Nanobody mutations against Dethiosulfovibrio Cmr5

Target, the CRISPR type III-B/RAMP module-associated protein Cmr5: MTVTREQCFAQRAFKAVSDRIDGFGGSDRDKKLKEYKSFVRSFPALIQSCGLAQALAFAISKNHGDVVEDLMATLDHQGNSQDFQESVRTCQLRDYMRKSREAMDAAGWVKRYADGLIEDKE

Starting nanobody (VHH): QVQLQESGGGLVQAGSSLRLACAATGSSSSILAMGWYRQAPGKQRGMVAIILSDGTKKYADSVKGRFTISRDNAKNTVYLQMNSLKPEDTATYYCHAEGLGPGGSPSGVEDYWGQGTQVTVSS

A model of the two together, with the target as the first chain:
């Protein structure tokens, strides 16, 4: 009865994205869902190409703290976005590379469930 | 290799109920999510309901309160109870299953689809 890391990521990402969808409301719900989905779809590749520290900073600069929060939930990271970013900036290179690989996989699960749970509307 | 066998579709009047079932069989692999998508003529295939092996569920807004998804993990079977059916629910309903591939990464996930079962709701 062993649940793998990737199974944990899948379960947490599903819940995070589901909760995110339920949390958007009001007249701009469809716009917020579209923006969230669009950013999440590019986020794993951004981590891969630019590294975790730069990808996090870019997400914040684009008002996608929601994506960073959902990544953190998938990783089961305790603390707030600022603490997460600090841990990434201050860790040793070996740990940074491990964190970046884990974050890329976790972001992949967030992307997968955003694709599957968020309907495309026009 | 996972194979999906759907059952339970049909033609009913508005207000009626139907129950869809989908059994996954084949090579042993971890089945993560199972669920139902639907496609009406001229529209894109859209999510109806998804359930994970731990019982976490998600419904499309259009079916909340009317449809209930459930899962029997021992049989790898997913069910969709569709109540208070409307003509707008008319579509081909496809079973979907998500298999975790070797290595366990999200890029290695395999998507399996059933052949589809027709649900037609007349007014």
């Amino acid at each position: 009865m062993t649940v793998t890391r990737e199974q944990c990521f899948a379960q947490r990402a599903f819940k995070a994205v589901s909760d995110r969808i339920d949390g958007f409301g009001g007249s701009d719900r469809d716009k917020k869902l579209k923006e969230y989905k669009s950013f999440v779809r590019s986020f794993p590749a951004l981590i891969q190409s630019c590294g975790l520290a730069q990808a996090l900073a870019f997400a914040i600069s684009k008002n996608h703290g929601d994506v960073v929060e959902d990544l953190m939930a998938t990783l089961d990271h305790q603390g707030n976005s600022q603490d997460f970013q600090e841990s990434v900036r201050t860790c040793q290179l070996r740990d940074y590379m491990r964190k970046s690989r884990e974050a890329m996989d976790a972001a992949g699960w967030v992307k997968r469930y955003a694709d599957g749970l968020i309907e495309d509307k026009e | 290799q996972v194979q999906l066998q759907e059952s339970g579709g049909g033609l009913v009047q508005a207000g009626s109920s139907l129950r869809l079932a989908c059994a996954a069989t084949g090579s042993s692999s971890s089945i993560l999510a199972m669920g139902w998508y639907r496609q009406a003529p001229g529209k894109q295939r859209g999510m109806v309901a998804i359930i994970l092996s731990d019982g976490t569920k998600k419904y499309a807004d259009s079916v909340k309160g009317r449809f209930t998804i459930s899962r029997d993990n021992a049989k790898n079977t997913v069910y969709l109870q569709m109540n208070s059916l409307k003509p707008e629910d008319t579509a081909t309903y496809y079973c979907h299953a998500e298999g975790l591939g070797p290595g366990g990464s999200p890029s290695g996930v395999e998507d399996y689809w059933g052949q589809g079962t027709q649900v037609t709701v007349s007014s």

The site is mostly helical. In the starting design, the binder's CDR2 sits around target Q11 and F14, CDR3 covers target W109, R112 and Y113, and CDR1 reaches target Q7 and W109. Framework residues D61 and K64 form salt bridges with target R29 and D22, respectively. Numbering is sequential along each chain and follows no antibody scheme. All structures and binding effects here are computed predictions, not experimental results.

1. T56Y is predicted to bind much more tightly than the starting design. In CDR2, threonine touches only target F14, whereas tyrosine lies against F14, K15 and S18 and hydrogen bonds to S18 and D19. The ring probably suits this helix because it covers more surface while carrying a hydroxyl to the polar residues beyond. Nearby, binder S53 gains a hydrogen bond to target Q11. This design becomes the running best.

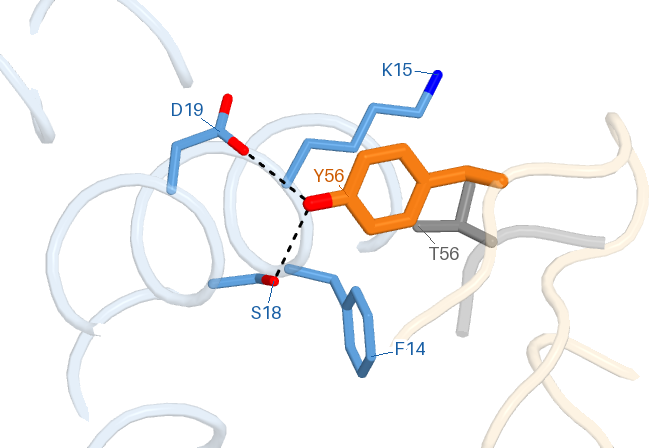
T56Y beside target F14, K15, S18 and D19, with the old side chain gray, the new one orange and target residues blue. Dashes in these pictures mark polar contacts in a single prediction; the text counts only contacts that most of the models share.

2. S30L/L100I ranks lower than the running best and is dropped. In CDR1, leucine still touches target Q7 but cannot make serine's hydrogen bond to it. In CDR3, I100 meets target Q7 and W109 as L100 does. Binder L32 also loses target W109, and the salt bridge from binder D61 to target R29 disappears. These losses may explain the decline, but neither mutation can be singled out.

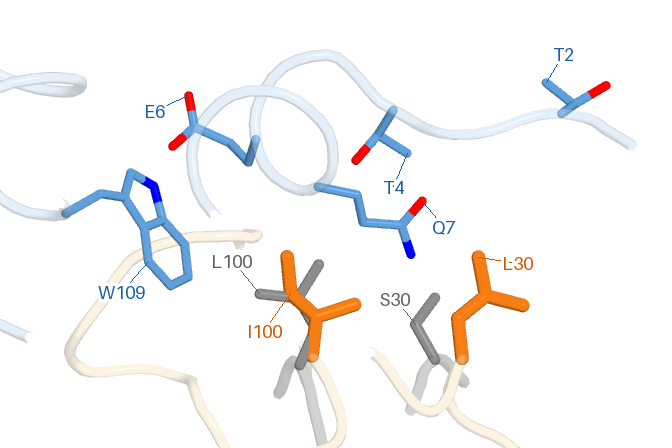
S30L/L100I with target T2, T4, E6, Q7 and W109.

3. G104N/S105Y is predicted to be harmful and is not kept. These CDR3 positions only skim the target before and after, with N104 near target E6 and Y105 near target W109. The direct contacts do not explain the result, although replacing glycine may restrict the loop's shape.

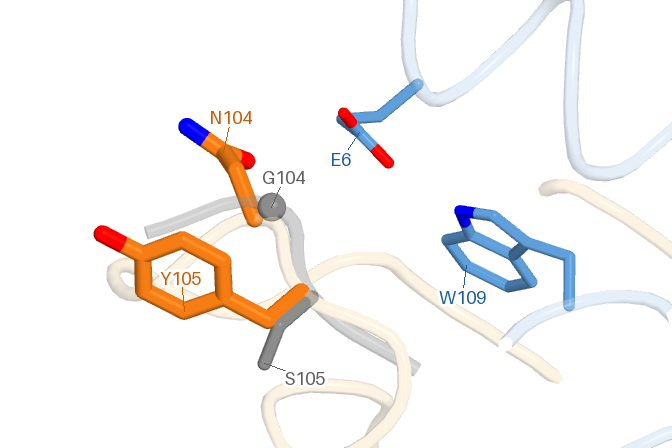
G104N/S105Y with target E6 and W109.

4. S53A/E98T/V109I ranks far lower, so the running best stands. Beforehand, binder S53 in CDR2 hydrogen bonds to target Q11. In CDR3, E98 forms a salt bridge with target R112 and a hydrogen bond with Y113, while V109 rests on target W109 and R112. The mutant cannot be placed reliably on the target, so its contacts are unknown. Removing the hydroxyl and the negative charge is a plausible cost, but the bulkier isoleucine could also contribute.

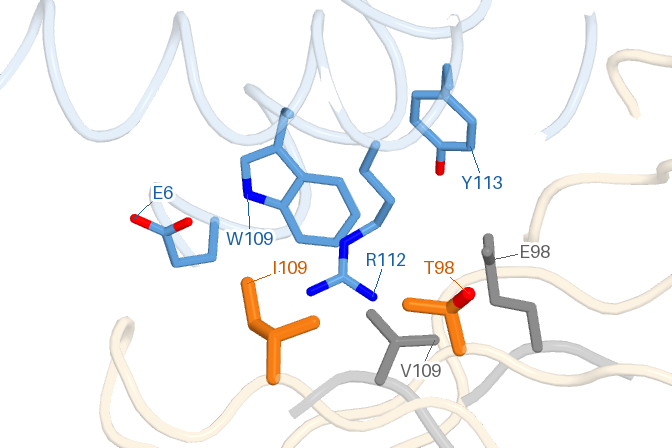
E98T/V109I with target E6, W109, R112 and Y113.

5. With M34V/K58H, the modelled interaction gets stronger. In CDR2, K58 touches target F14 and S18 and pairs with D22. Histidine gives up that salt bridge but keeps the other contacts, hydrogen bonds to S18 and reaches target I21 and L117. A compact ring may fit this largely nonpolar patch better. Position 34 in CDR1 makes no lasting target contact with either side chain, though an indirect effect is possible. Both mutations are carried forward.

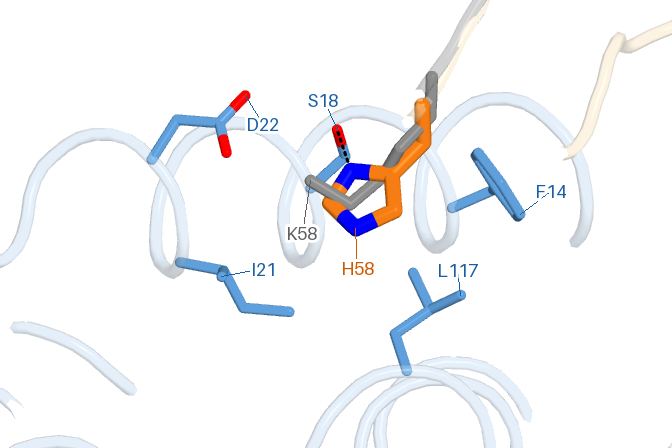
K58H with target F14, S18, I21, D22 and L117.

6. L32W/L52Q is a much poorer predicted binder and is discarded. In CDR1, tryptophan retains leucine's contacts with target Q7, A10 and W109 and adds a hydrogen bond to Y113. In CDR2, glutamine stays on target F14 but trades K15 for Q11, bonding to its backbone. Meanwhile, binder Y56 loses its hydrogen bond to target S18, and H58 loses target I21. A polar amide beside F14, or crowding by tryptophan, may outweigh the new hydrogen bonds.

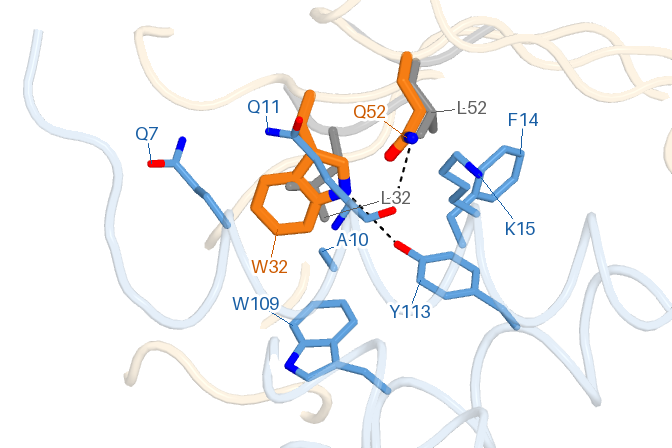
L32W/L52Q with target Q7, A10, Q11, F14, K15, W109 and Y113.

7. K57T is predicted to be harmless but brings no gain, and is not adopted. Lysine at this CDR2 position has no persistent target contact, and threonine only grazes target S18. The side chain probably matters little to the interface, despite lying between Y56 and H58.

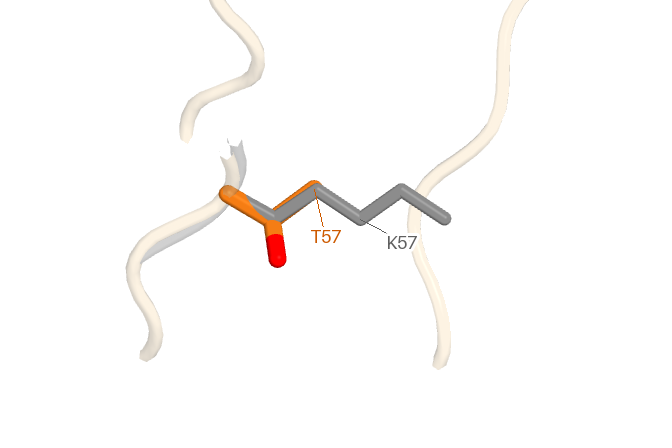
K57T, with no target residue close enough to be drawn.

8. D54S/G104S is predicted to bind far more weakly and is dropped. In CDR2, serine removes the salt bridge from D54 to target K15. In CDR3, S104 loses glycine's faint contact with target E6 and W109. Binder L52 also leaves target K15, and P106 loses a backbone hydrogen bond with target R112. The lost charge pair may matter, but so may loop shape, since G104 is also replaced in the unfavorable trial 3.

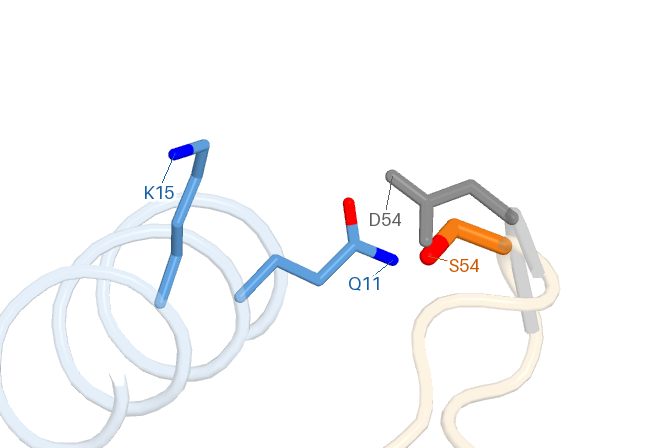
D54S with target Q11 and K15.

9. S30N/L52M/E110I is a better predicted binder and becomes the running best. Where L52 touches target F14 and K15, methionine reaches A10, Q11, F14 and Y113. Its flexible, nonpolar chain appears to span both helical stretches of the site. N30, like serine, only brushes target Q7, and CDR3 position 110 stays out of steady contact. L52M is thus the likeliest contributor, though it is not tested alone. The gain comes even as binder D54 loses its salt bridge to target K15 and Y56 its hydrogen bond to target S18, suggesting that neither is essential.

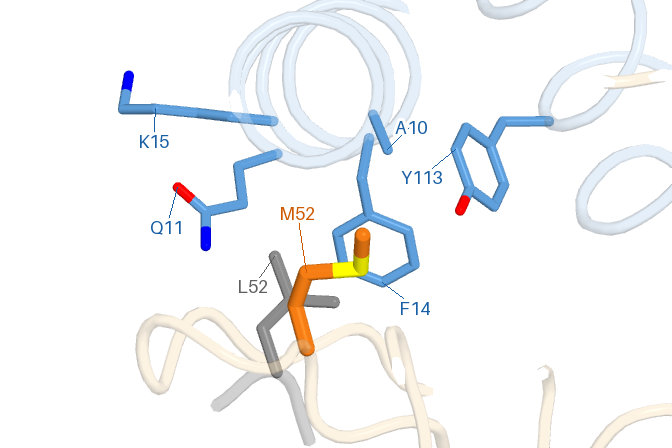
L52M with target A10, Q11, F14, K15 and Y113.

10. S105G leaves the modelled interaction about the same and is not kept. Serine makes only glancing contact with target W109, and glycine is similarly loose against target E6, D105 and W109. There seems to be little side-chain interaction here to lose.

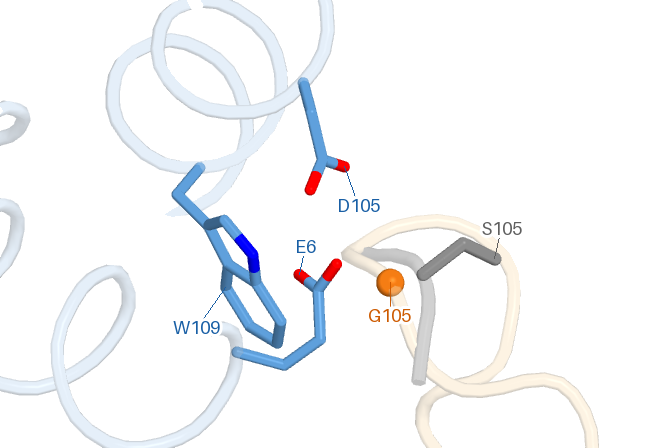
S105G with target E6, D105 and W109.

11. Y56Q/V109D is predicted to be very harmful, and the running best stands. Glutamine still touches target F14 and K15, but hydrogen bonds to the Q11 backbone in place of D19. Aspartate forms a salt bridge with target R112 at the expense of valine's packing against W109 and R112. Both mutations replace nonpolar surface with polar groups, and the new bonds probably fail to repay that loss.

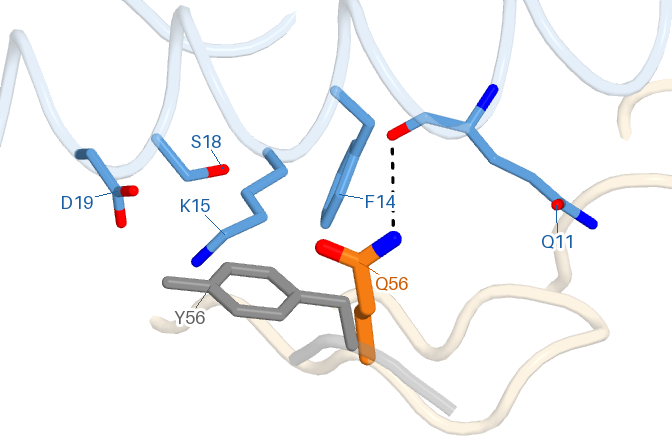
Y56Q with target Q11, F14, K15, S18 and D19.

12. N30W/S53L/E98L ranks lower and is set aside. Tryptophan settles against target M1 and Q7, where asparagine hardly makes contact. However, L53 loses the hydrogen bond to target Q11, and L98 loses the salt bridge to target R112 and the hydrogen bond to Y113. Neither leucine packs closely in return. As in trial 4, this suggests that S53, E98 or both supply useful polar contacts.

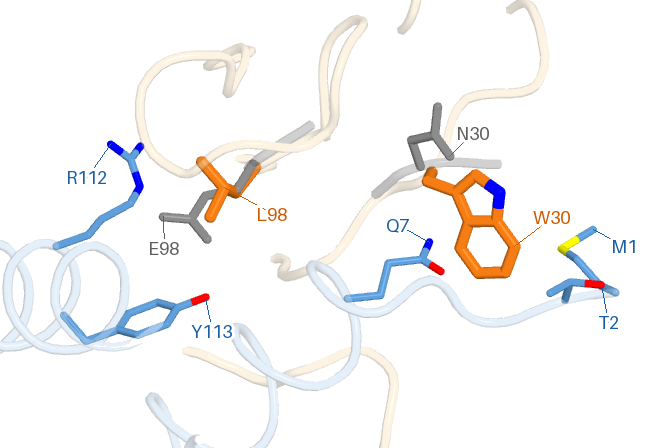
N30W/E98L with target M1, T2, Q7, R112 and Y113.

13. L32I/D54A ranks about level with the running best and is not carried forward. Isoleucine keeps target W109, loses Q7 and A10, and gains a backbone hydrogen bond with Q11. Alanine touches target Q11 as aspartate does and also adds a backbone hydrogen bond there, while binder Y56 loses its bond to target D19. Gains and losses may cancel, and the charge of D54, already unpaired from target K15, seems dispensable here.

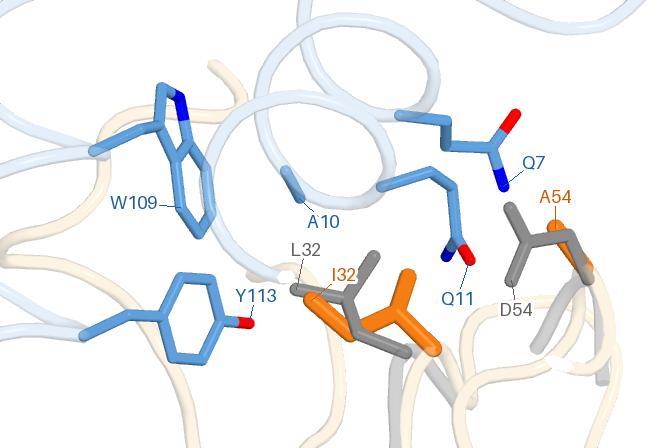
L32I/D54A with target Q7, A10, Q11, W109 and Y113.

14. L32N/S105F is predicted to bind about as tightly as the running best, which stays in place. Asparagine loosens leucine's contacts with target Q7, A10 and W109. Phenylalanine lies against target E6, G108 and W109, covering more than serine does, but binder P106 loses target G108 and W109. Packing appears to be redistributed without net benefit.

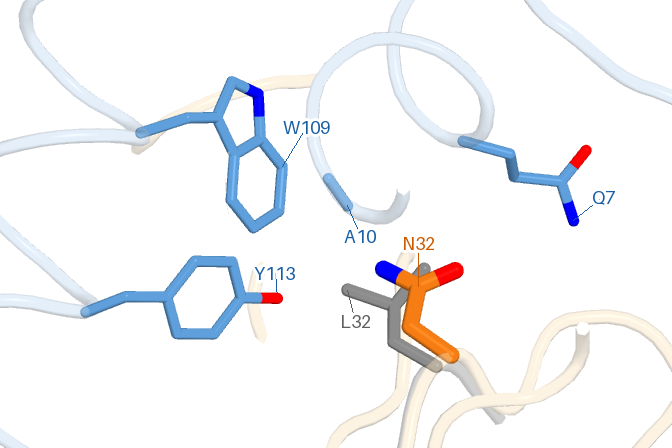
L32N with target Q7, A10, W109 and Y113.

15. S29V/P106L is predicted to be neutral and is not adopted. In CDR1, valine loses serine's contact with target M1. In CDR3, leucine covers target G108, W109 and R112 just as proline does, suggesting that either nonpolar side chain can serve.

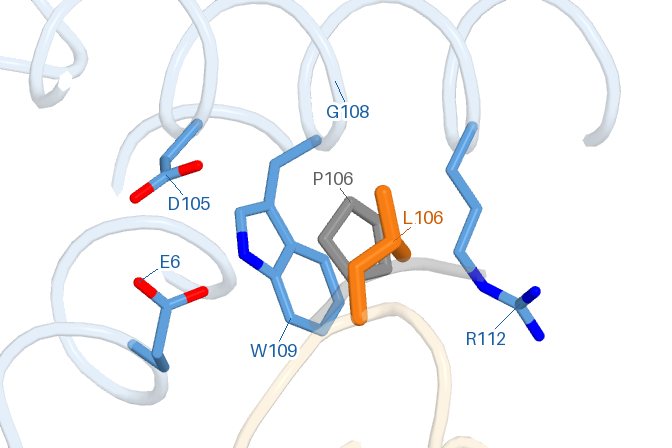
P106L with target E6, D105, G108, W109 and R112.

The best design overall comes from trial 9 and carries S30N/M34V/L52M/T56Y/K58H/E110I. It ranks far higher than the starting design, and its interface is predicted with confidence.

Final sequence: QVQLQESGGGLVQAGSSLRLACAATGSSSNILAVGWYRQAPGKQRGMVAIIMSDGYKHYADSVKGRFTISRDNAKNTVYLQMNSLKPEDTATYYCHAEGLGPGGSPSGVIDYWGQGTQVTVSS

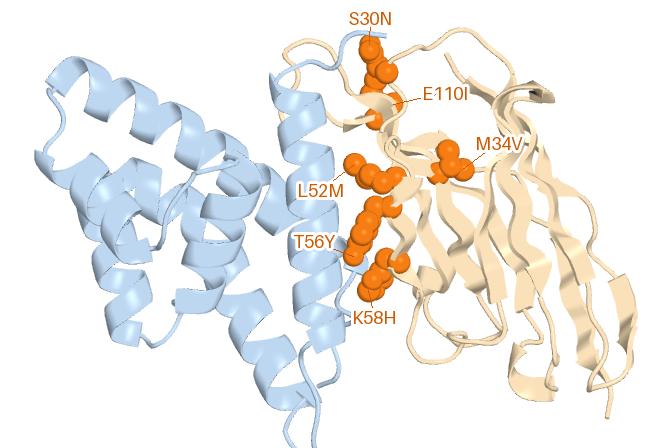
The final complex, with the target pale blue, the binder pale orange and side chains that differ from the start as orange spheres.

The predictions favor a CDR2 that surrounds target F14 with rings and nonpolar side chains. The clearest case is binder Y56, the only improvement tested alone, which combines an aromatic face with a hydroxyl reaching target D19. Flexible, nonpolar M52 and the hydrogen-bonding ring of H58 join I50 on this patch, although each arrives alongside other mutations. In CDR3, the favored design places nonpolar L100, P106 and V109 against target W109, and acidic E98 and D111 beside target R112. Binder positions 57 and 105 look tolerant of change.

The predictions argue against removing the polar groups of binder S53 and E98 together, replacing G104, or trading packing at 52, 56 and 109 for amide or acidic side chains. Each of these warnings rests on combined mutations. Against this target, an added hydrogen bond or salt bridge does not by itself make a better predicted binder.